# Tuning a minibinder against a YCII-related protein

The target is a YCII-related domain-containing protein from Triparma. Its binding site combines a helical face bearing charged and hydrophobic side chains, a short stretch of strand, and a neighboring loop.

Target sequence: MNQALSRVARVSVMVLSRRAFSAPPAPVPHYILTYPYPPTILEDRVPHRPGHVGLAKQHKAAGTLLYAGGLSSPLSSTSNRELPTEGVFLFNCEKAAEEFIEDDPYVKSGVVDRAGITIREWACVVTP

Starting design, a 63-residue minibinder: MRLKRRAERALRRVKRRRGLAGLTDRHIRIFRDIEFPNWLADNPDAGLDSDEDYEAAAIEIIF

Here is the predicted structure of the unmutated complex.
Amino acid sequence: MNQALSRVARVSVMVLSRRAFSAPPAPVPHYILTYPYPPTILEDRVPHRPGHVGLAKQHKAAGTLLYAGGLSSPLSSTSNRELPTEGVFLFNCEKAAEEFIEDDPYVKSGVVDRAGITIREWACVVTP
Amino acid sequence: MRLKRRAERALRRVKRRRGLAGLTDRHIRIFRDIEFPNWLADNPDAGLDSDEDYEAAAIEIIF
Repeated sequence: MNQALSRVARVSVMVLSRRAFSAPPAPVPHYILTYPYPPTILEDRVPHRPGHVGLAKQHKAAGTLLYAGGLSSPLSSTSNRELPTEGVFLFNCEKAAEEFIEDDPYVKSGVVDRAGITIREWACVVTP
Repeated sequence: MRLKRRAERALRRVKRRRGLAGLTDRHIRIFRDIEFPNWLADNPDAGLDSDEDYEAAAIEIIF
């Protein structure tokens, strides 16, 4: 933000000086959407995955979905099932996460049990 | 056809290397015949040259 001190930005710096010099910007709110997957997910998802992936691409293009992927079982687990046990989606907007659930073929079809879906706030303290 | 067989072999290597016991032969056939072709159609510019490229694609697709 050193360019905020340019001659053109003098008036702007007076309005924004707290942001530029005295305190870091407030963290952007993040929301973790988690889907529980059934053990049969790799079969059950097949007819719905094109729509699911397409929905994710729409939200990525809109700038609301930042990361999406699957989780294995915990690495400390004795389970031999290192397949996707959960879907995890990082949003910067809670409403976008809610809309994602409502629009998702995985949820509409019942492949993913709506009752097991959670949205949690993630307070990003350390960022890239 | 050759790309699908190479992708299948890559997924089997991933299965062995990571110990993915839950990944059945049926899952591998679904991957080979449905999921990988769909992914390839969605990613026409994907650089699939090395075995490692196919393994990375297989991981992305399964998860």

Nothing here comes from an experiment: all structures and effects on binding are computed.

At the start, the binder's second helix lies against target L42, E43, R45, V46 and R49. The loop before that helix meets target N80 and L83, and the binder's last residue, F63, sits between the target's strand and loop. Each step mutates the parent, meaning the best design so far. Residues belong to the binder unless labeled as the target's.

## 1. R18Y+A21S

R18, in the first helix, has no stable target contact, while loop residue A21 rests against target N80. Set against the parent, this variant is predicted to bind far more weakly. It cannot be placed reliably on the target, so contacts do not explain the loss.

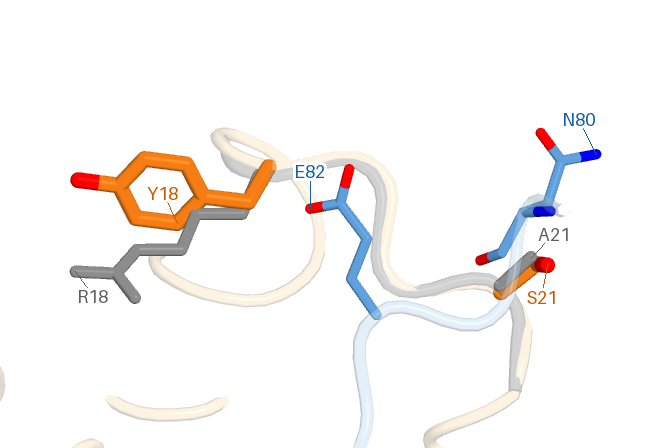
R18Y+A21S overlaid on the parent near target N80 and E82, with old side chains gray, new ones orange and target residues blue. These views use one predicted model apiece and draw its polar contacts as dashes; some don't hold up in repeat predictions, and the text doesn't count them.

## 2. R18D+N38E

R18 is again unengaged, and N38, in the second helix, grazes target P50. The resulting design is a tighter predicted binder and becomes the parent.

D18 lies against target R81, forming a salt bridge and a backbone-to-backbone hydrogen bond, while E38 settles onto target P50. Among other shifts, L20 gains a backbone bond to target R81 and A21 leaves target N80. Swapping a positive charge for a negative one beside an arginine plausibly helps, though neither mutation is tested alone.

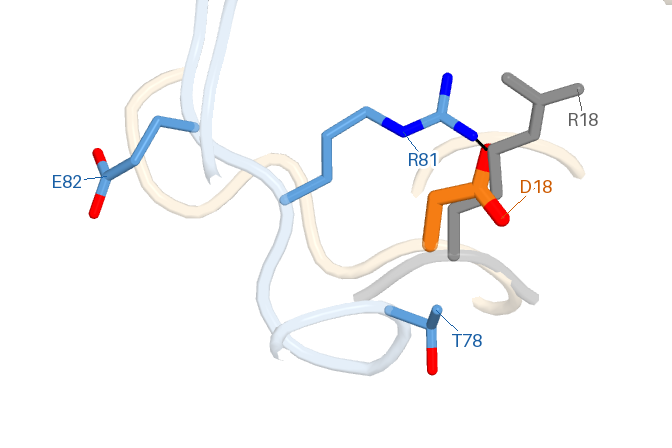
R18D beside target T78, R81 and E82.

## 3. L23F+N43A

Both positions are in loops: L23 leans on target L83, and N43 brushes target K57. The predicted effect on binding is detrimental. F23 reaches both L42 and L83 of the target, while A43 makes no lasting contact. The ring may fit less comfortably despite its reach, or the asparagine may be missed.

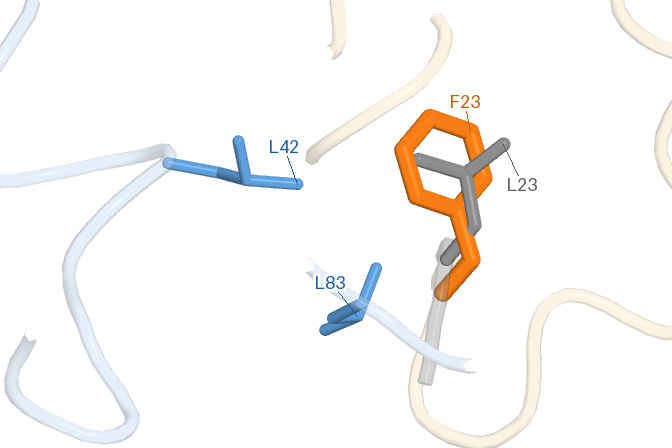
L23F with target L42 and L83.

## 4. F31L+A58V

Neither F31, in the second helix, nor A58, in the third, consistently touches the target. Compared with the parent, the variant shows superior predicted binding, and both mutations carry forward.

L31 only skims target R45, V58 makes no stable contact, and L20 loses its backbone bond to target R81. These contacts do not explain the gain; better packing within the binder is one possibility.

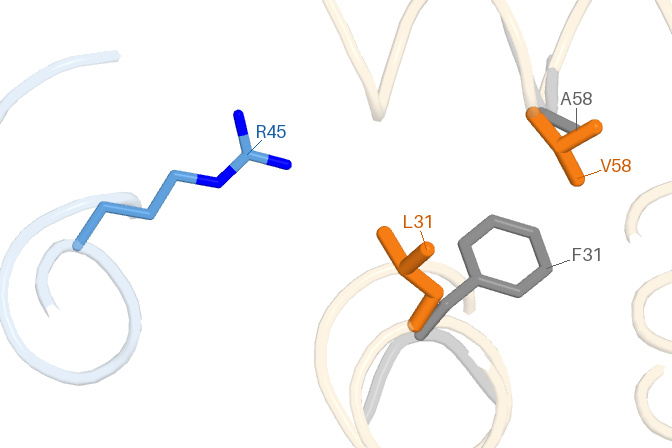
F31L+A58V with target R45.

## 5. A21D+F63Y

A21 now has no regular partner. F63 nestles against target G70, S72, R81 and P84, its backbone hydrogen-bonded to that of target G70. This pair yields a tighter predicted binder, which becomes the parent.

D21 hydrogen-bonds to target N80. Y63 keeps the phenylalanine's contacts and adds a hydrogen bond to the backbone of target E82. Tyrosine offers a hydroxyl without giving up the ring, which probably suits this spot, although either new bond could account for the gain.

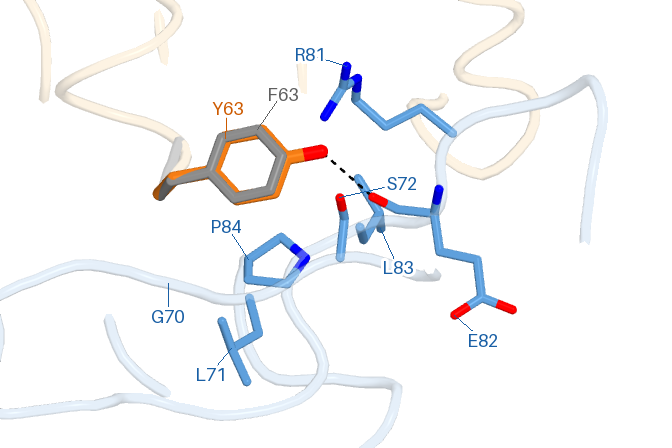
F63Y among target G70, S72, R81, E82 and P84.

## 6. R32V+I61L

R32, in the second helix, has no persistent target contact; I61, in the third, hydrogen-bonds through its backbone to target R45. The computed effect is unfavorable.

V32 remains unengaged and L61 keeps the bond, but I62 loses its contacts with target R45 and P84, and Y63 parts from target R81. Altered branching at position 61 may shift the binder's tail.

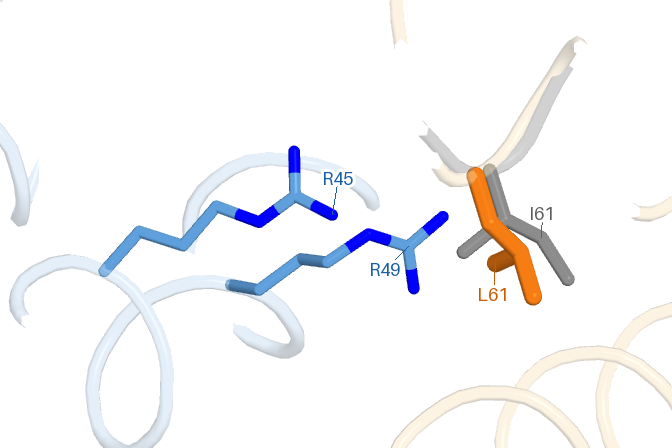
I61L near target R45 and R49.

## 7. G19A+Y63K

Loop residue G19 lightly touches target N80 and R81, while Y63 spans the target's strand and loop. Against the parent, predicted binding is far inferior, and no reliable bound arrangement emerges. Lysine lacks both the flat ring and the hydroxyl, a likely cause, though losing glycine's flexibility could contribute.

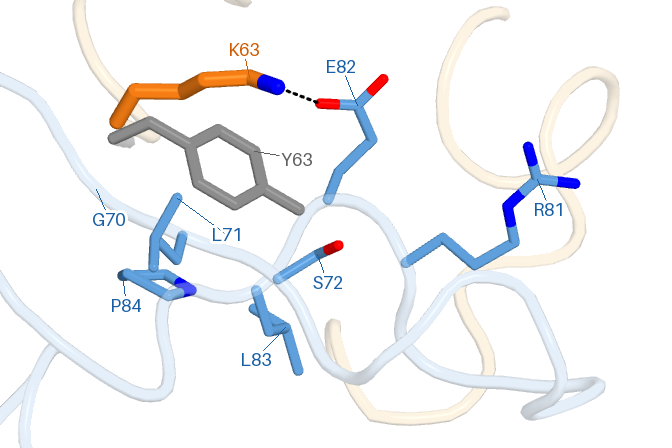
Y63K with target G70, S72, R81, E82 and P84.

## 8. I30N+Y63E

I30, in the second helix, grazes target L42, E43 and V46, and Y63 fills its niche beside target G70 and P84. The result is a much looser predicted binder whose placement is uncertain. Both charges at position 63 now accompany large losses, suggesting that the ring matters. A polar asparagine near hydrophobic target residues may also cost something.

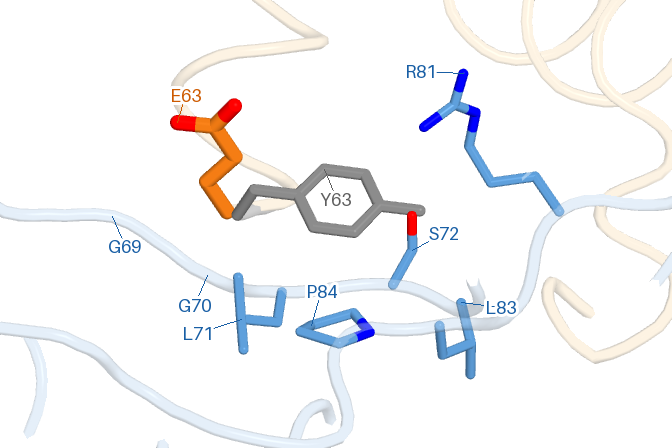
Y63E overlaid on the parent near target G70, S72, R81 and P84.

## 9. E35Q+E38A

In the second helix, E35 forms a salt bridge with target R45 and lies along target R49; E38 covers target P50. The modelled effect is weaker binding.

Q35 trades the salt bridge for a hydrogen bond, and A38 loses contact, although the I61 backbone gains a bond to target R49. Removing two acids probably reduces attraction to this arginine-bearing face.

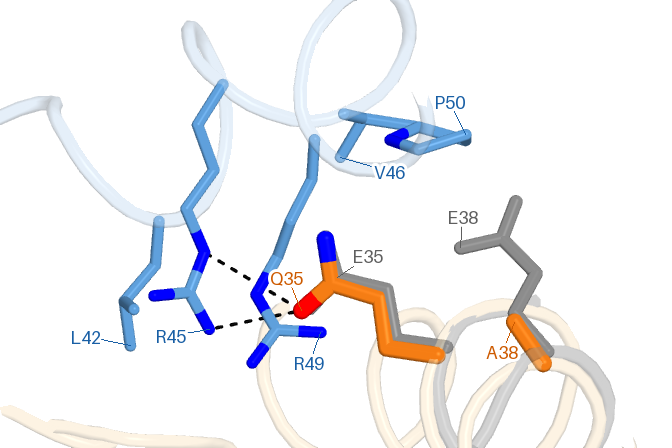
E35Q+E38A opposite target R45, R49 and P50.

## 10. G19D+G22L

These loop glycines make only glancing contact, G19 with target N80 and R81, and G22 with target L83. Set beside the parent, the variant has inferior predicted binding.

D19 gains a backbone bond to target R81 and L22 presses against target L83, but L20 loses its own contact there. Glycine permits backbone angles that other residues resist, so the loop may be distorted.

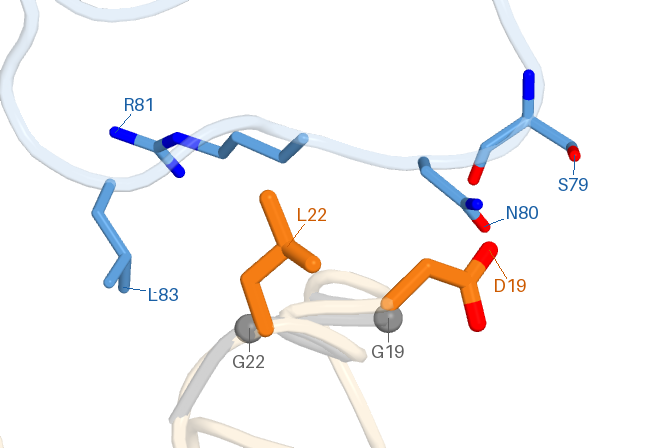
G19D+G22L along target S79, N80, R81 and L83.

## 11. D21E+L23M

In the same loop, D21 hydrogen-bonds to target N80 and L23 rests on target L83. The resulting binder is expected to hold far more loosely.

E21 touches target N80 without the hydrogen bond, and M23 only brushes target L42 and L83. D18 loses its backbone bond to target R81, L20 leaves that arginine, and Y63 loses its backbone bond to target G70. Longer side chains may push the interface out of register.

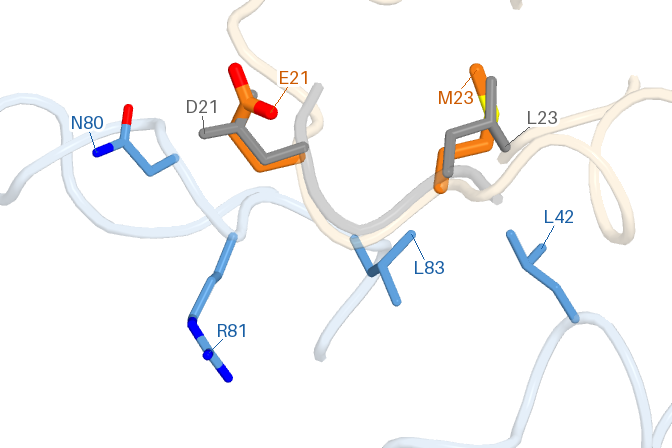
D21E+L23M with target L42, N80, R81 and L83.

## 12. G22A+L31H

G22 skims target L83 from the loop, and L31 skims target R45 from the second helix. The predicted effect is severely detrimental, with no dependable complex to inspect. Alanine might strain the loop, consistent with step 10, or the more polar histidine might disturb helix packing.

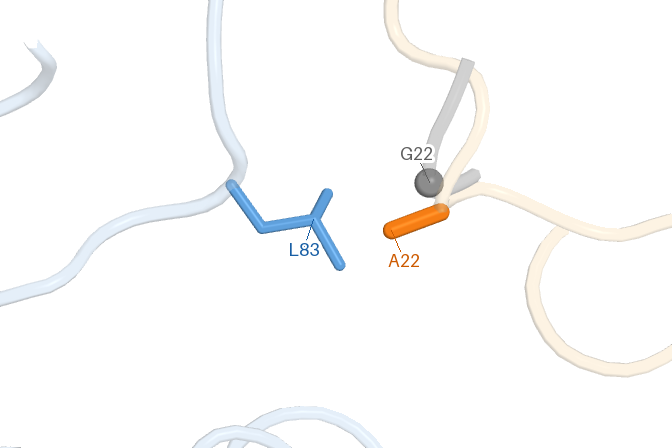
G22A overlaid on the parent beside target L83.

## 13. L23F+E38I

L23 sits against target L83, and E38 against target P50. Compared with the parent, the variant is computed to bind far less well.

F23 contacts target L42 instead, and I38 scarcely reaches target P50. Target R49 gains bonds to E35 and I61, but target R81 loses its D18 backbone bond and L20 contact, and target N80 loses its bond to D21. Both L23F variants fare poorly, hinting that the ring is too bulky here.

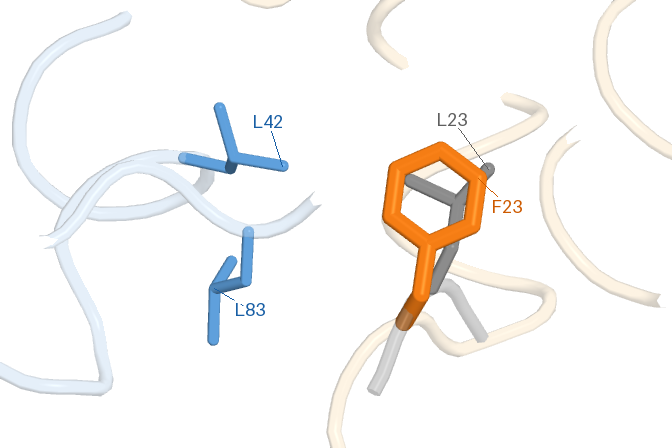
L23F beside target L42 and L83.

## 14. L20M+I61L

Loop residue L20 lies across target R81, E82 and L83, and the I61 backbone bonds to target R45. These mutations give a looser predicted binder.

M20 retains only target R81. L61 keeps its bond, but I62 loses its own to target R45, as in step 6, which points toward the shared I61L. D21 also loses its bond to target N80, and E38 leaves target P50. Side-chain shape seems to matter beyond hydrophobicity alone.

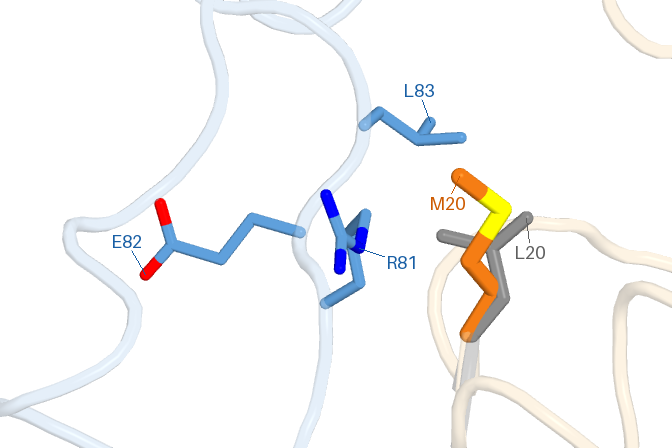
L20M with target R81, E82 and L83.

## 15. E35D+Y63K

E35 engages target R45 and R49, while Y63 bonds to the backbones of target G70 and E82. The effect on predicted binding is strongly negative, and the variant cannot be positioned with confidence. Aspartate keeps the charge but shortens the reach; still, steps 7 and 8 make the missing ring the likelier cause.

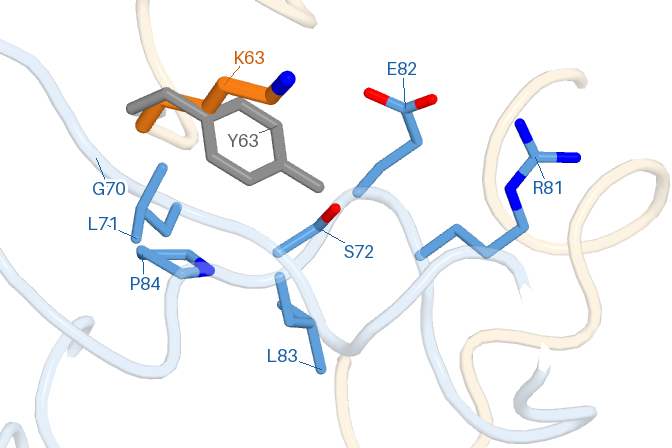
Y63K among target G70, S72, E82 and P84.

## 16. H27Y+I30Y

In the second helix, H27 contacts target L42 and E43 and hydrogen-bonds to the latter. I30 lightly touches both, along with target V46. Against the parent, modelled binding is far inferior, with no trustworthy placement. Two large rings one turn apart may overcrowd this face.

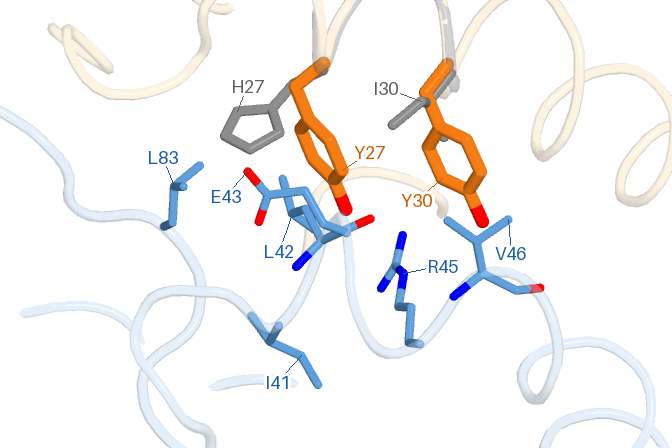
H27Y+I30Y overlaid on the parent near target L42, E43 and V46.

## 17. I34V+E38G

Further along that helix, I34 meets target V46 and E38 meets target P50. The design that results is a much weaker predicted binder.

V34 hardly reaches target V46, G38 loses contact, and Y63 leaves target S72, although E35 and I61 gain bonds to target R49. Smaller side chains probably bury less surface, and glycine may also destabilize the helix.

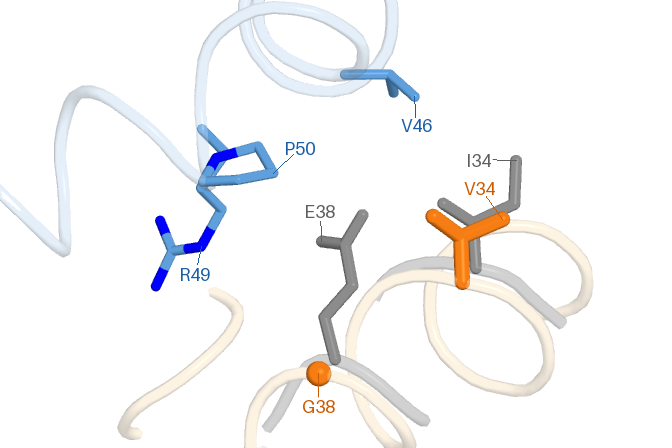
I34V+E38G opposite target V46, R49 and P50.

## 18. D42G+I62L

D42, ending the second helix, forms a salt bridge with target K57. I62, in the third, touches target P84 and bonds through its backbone to target R45. The predicted effect is detrimental.

G42 offers target K57 only a backbone hydrogen bond. L62 keeps its backbone bond but shifts onto target L42, while Y63 leaves target R81 and I61 gains a bond to target R49. Either the lost charge pair or the rearranged tail could be responsible.

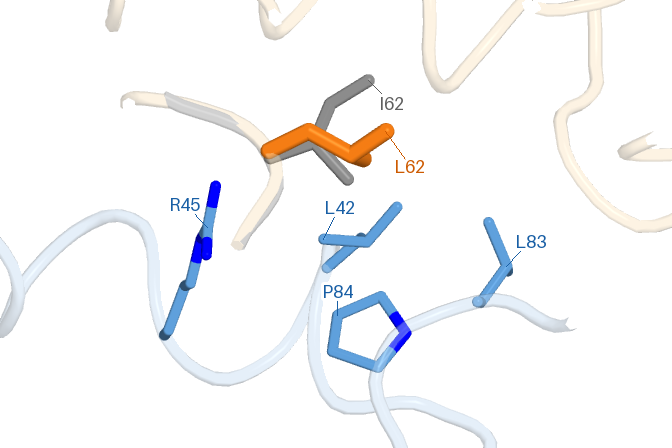
I62L with target L42, R45, L83 and P84.

## What this target wants from a binder

The best design comes from step 5 and carries R18D+A21D+F31L+N38E+A58V+F63Y. It is predicted to bind far better than the start, with a confidently modelled interface.

Final sequence: MRLKRRAERALRRVKRRDGLDGLTDRHIRILRDIEFPEWLADNPDAGLDSDEDYEAAVIEIIY

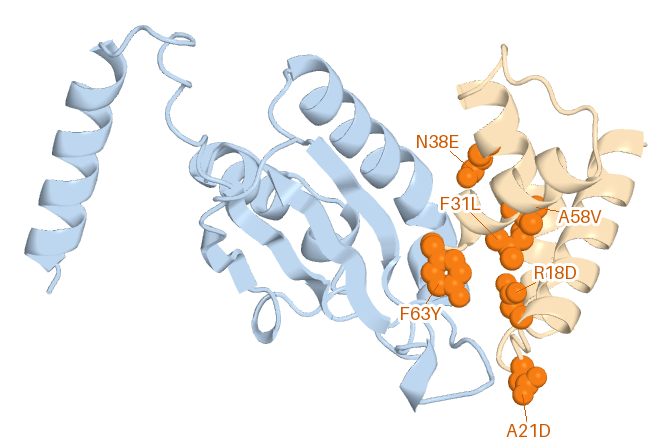
The final complex, with the target pale blue, the binder pale orange and side chains that differ from the start as orange spheres.

Because the mutations come in pairs, preferences at single positions are inferences. The predictions most consistently favor an aromatic residue at position 63, where tyrosine fits between target G70, S72, R81 and P84 and bonds to the backbone of target E82. Along the target's loop, they favor short acids at 18 and 21, facing target R81 and N80, with leucines at 20 and 23 against target L83 and glycines at 19 and 22.

On the helical face, the favored design pairs R26 and H27 with target E43, E35 with target R45, and D42 with target K57. I34 and E38 have the reach to cover target V46 and P50, while isoleucines at 61 and 62 present their backbones to target R45. L31 and V58 are retained without a clear interface role.

The predictions argue against a charge at 63, large rings at 23, 27 and 30, replacing the loop glycines, and trimming or neutralizing the second helix's contact residues. Even conservative swaps deserve care, since a contact kept or gained locally often comes with losses elsewhere.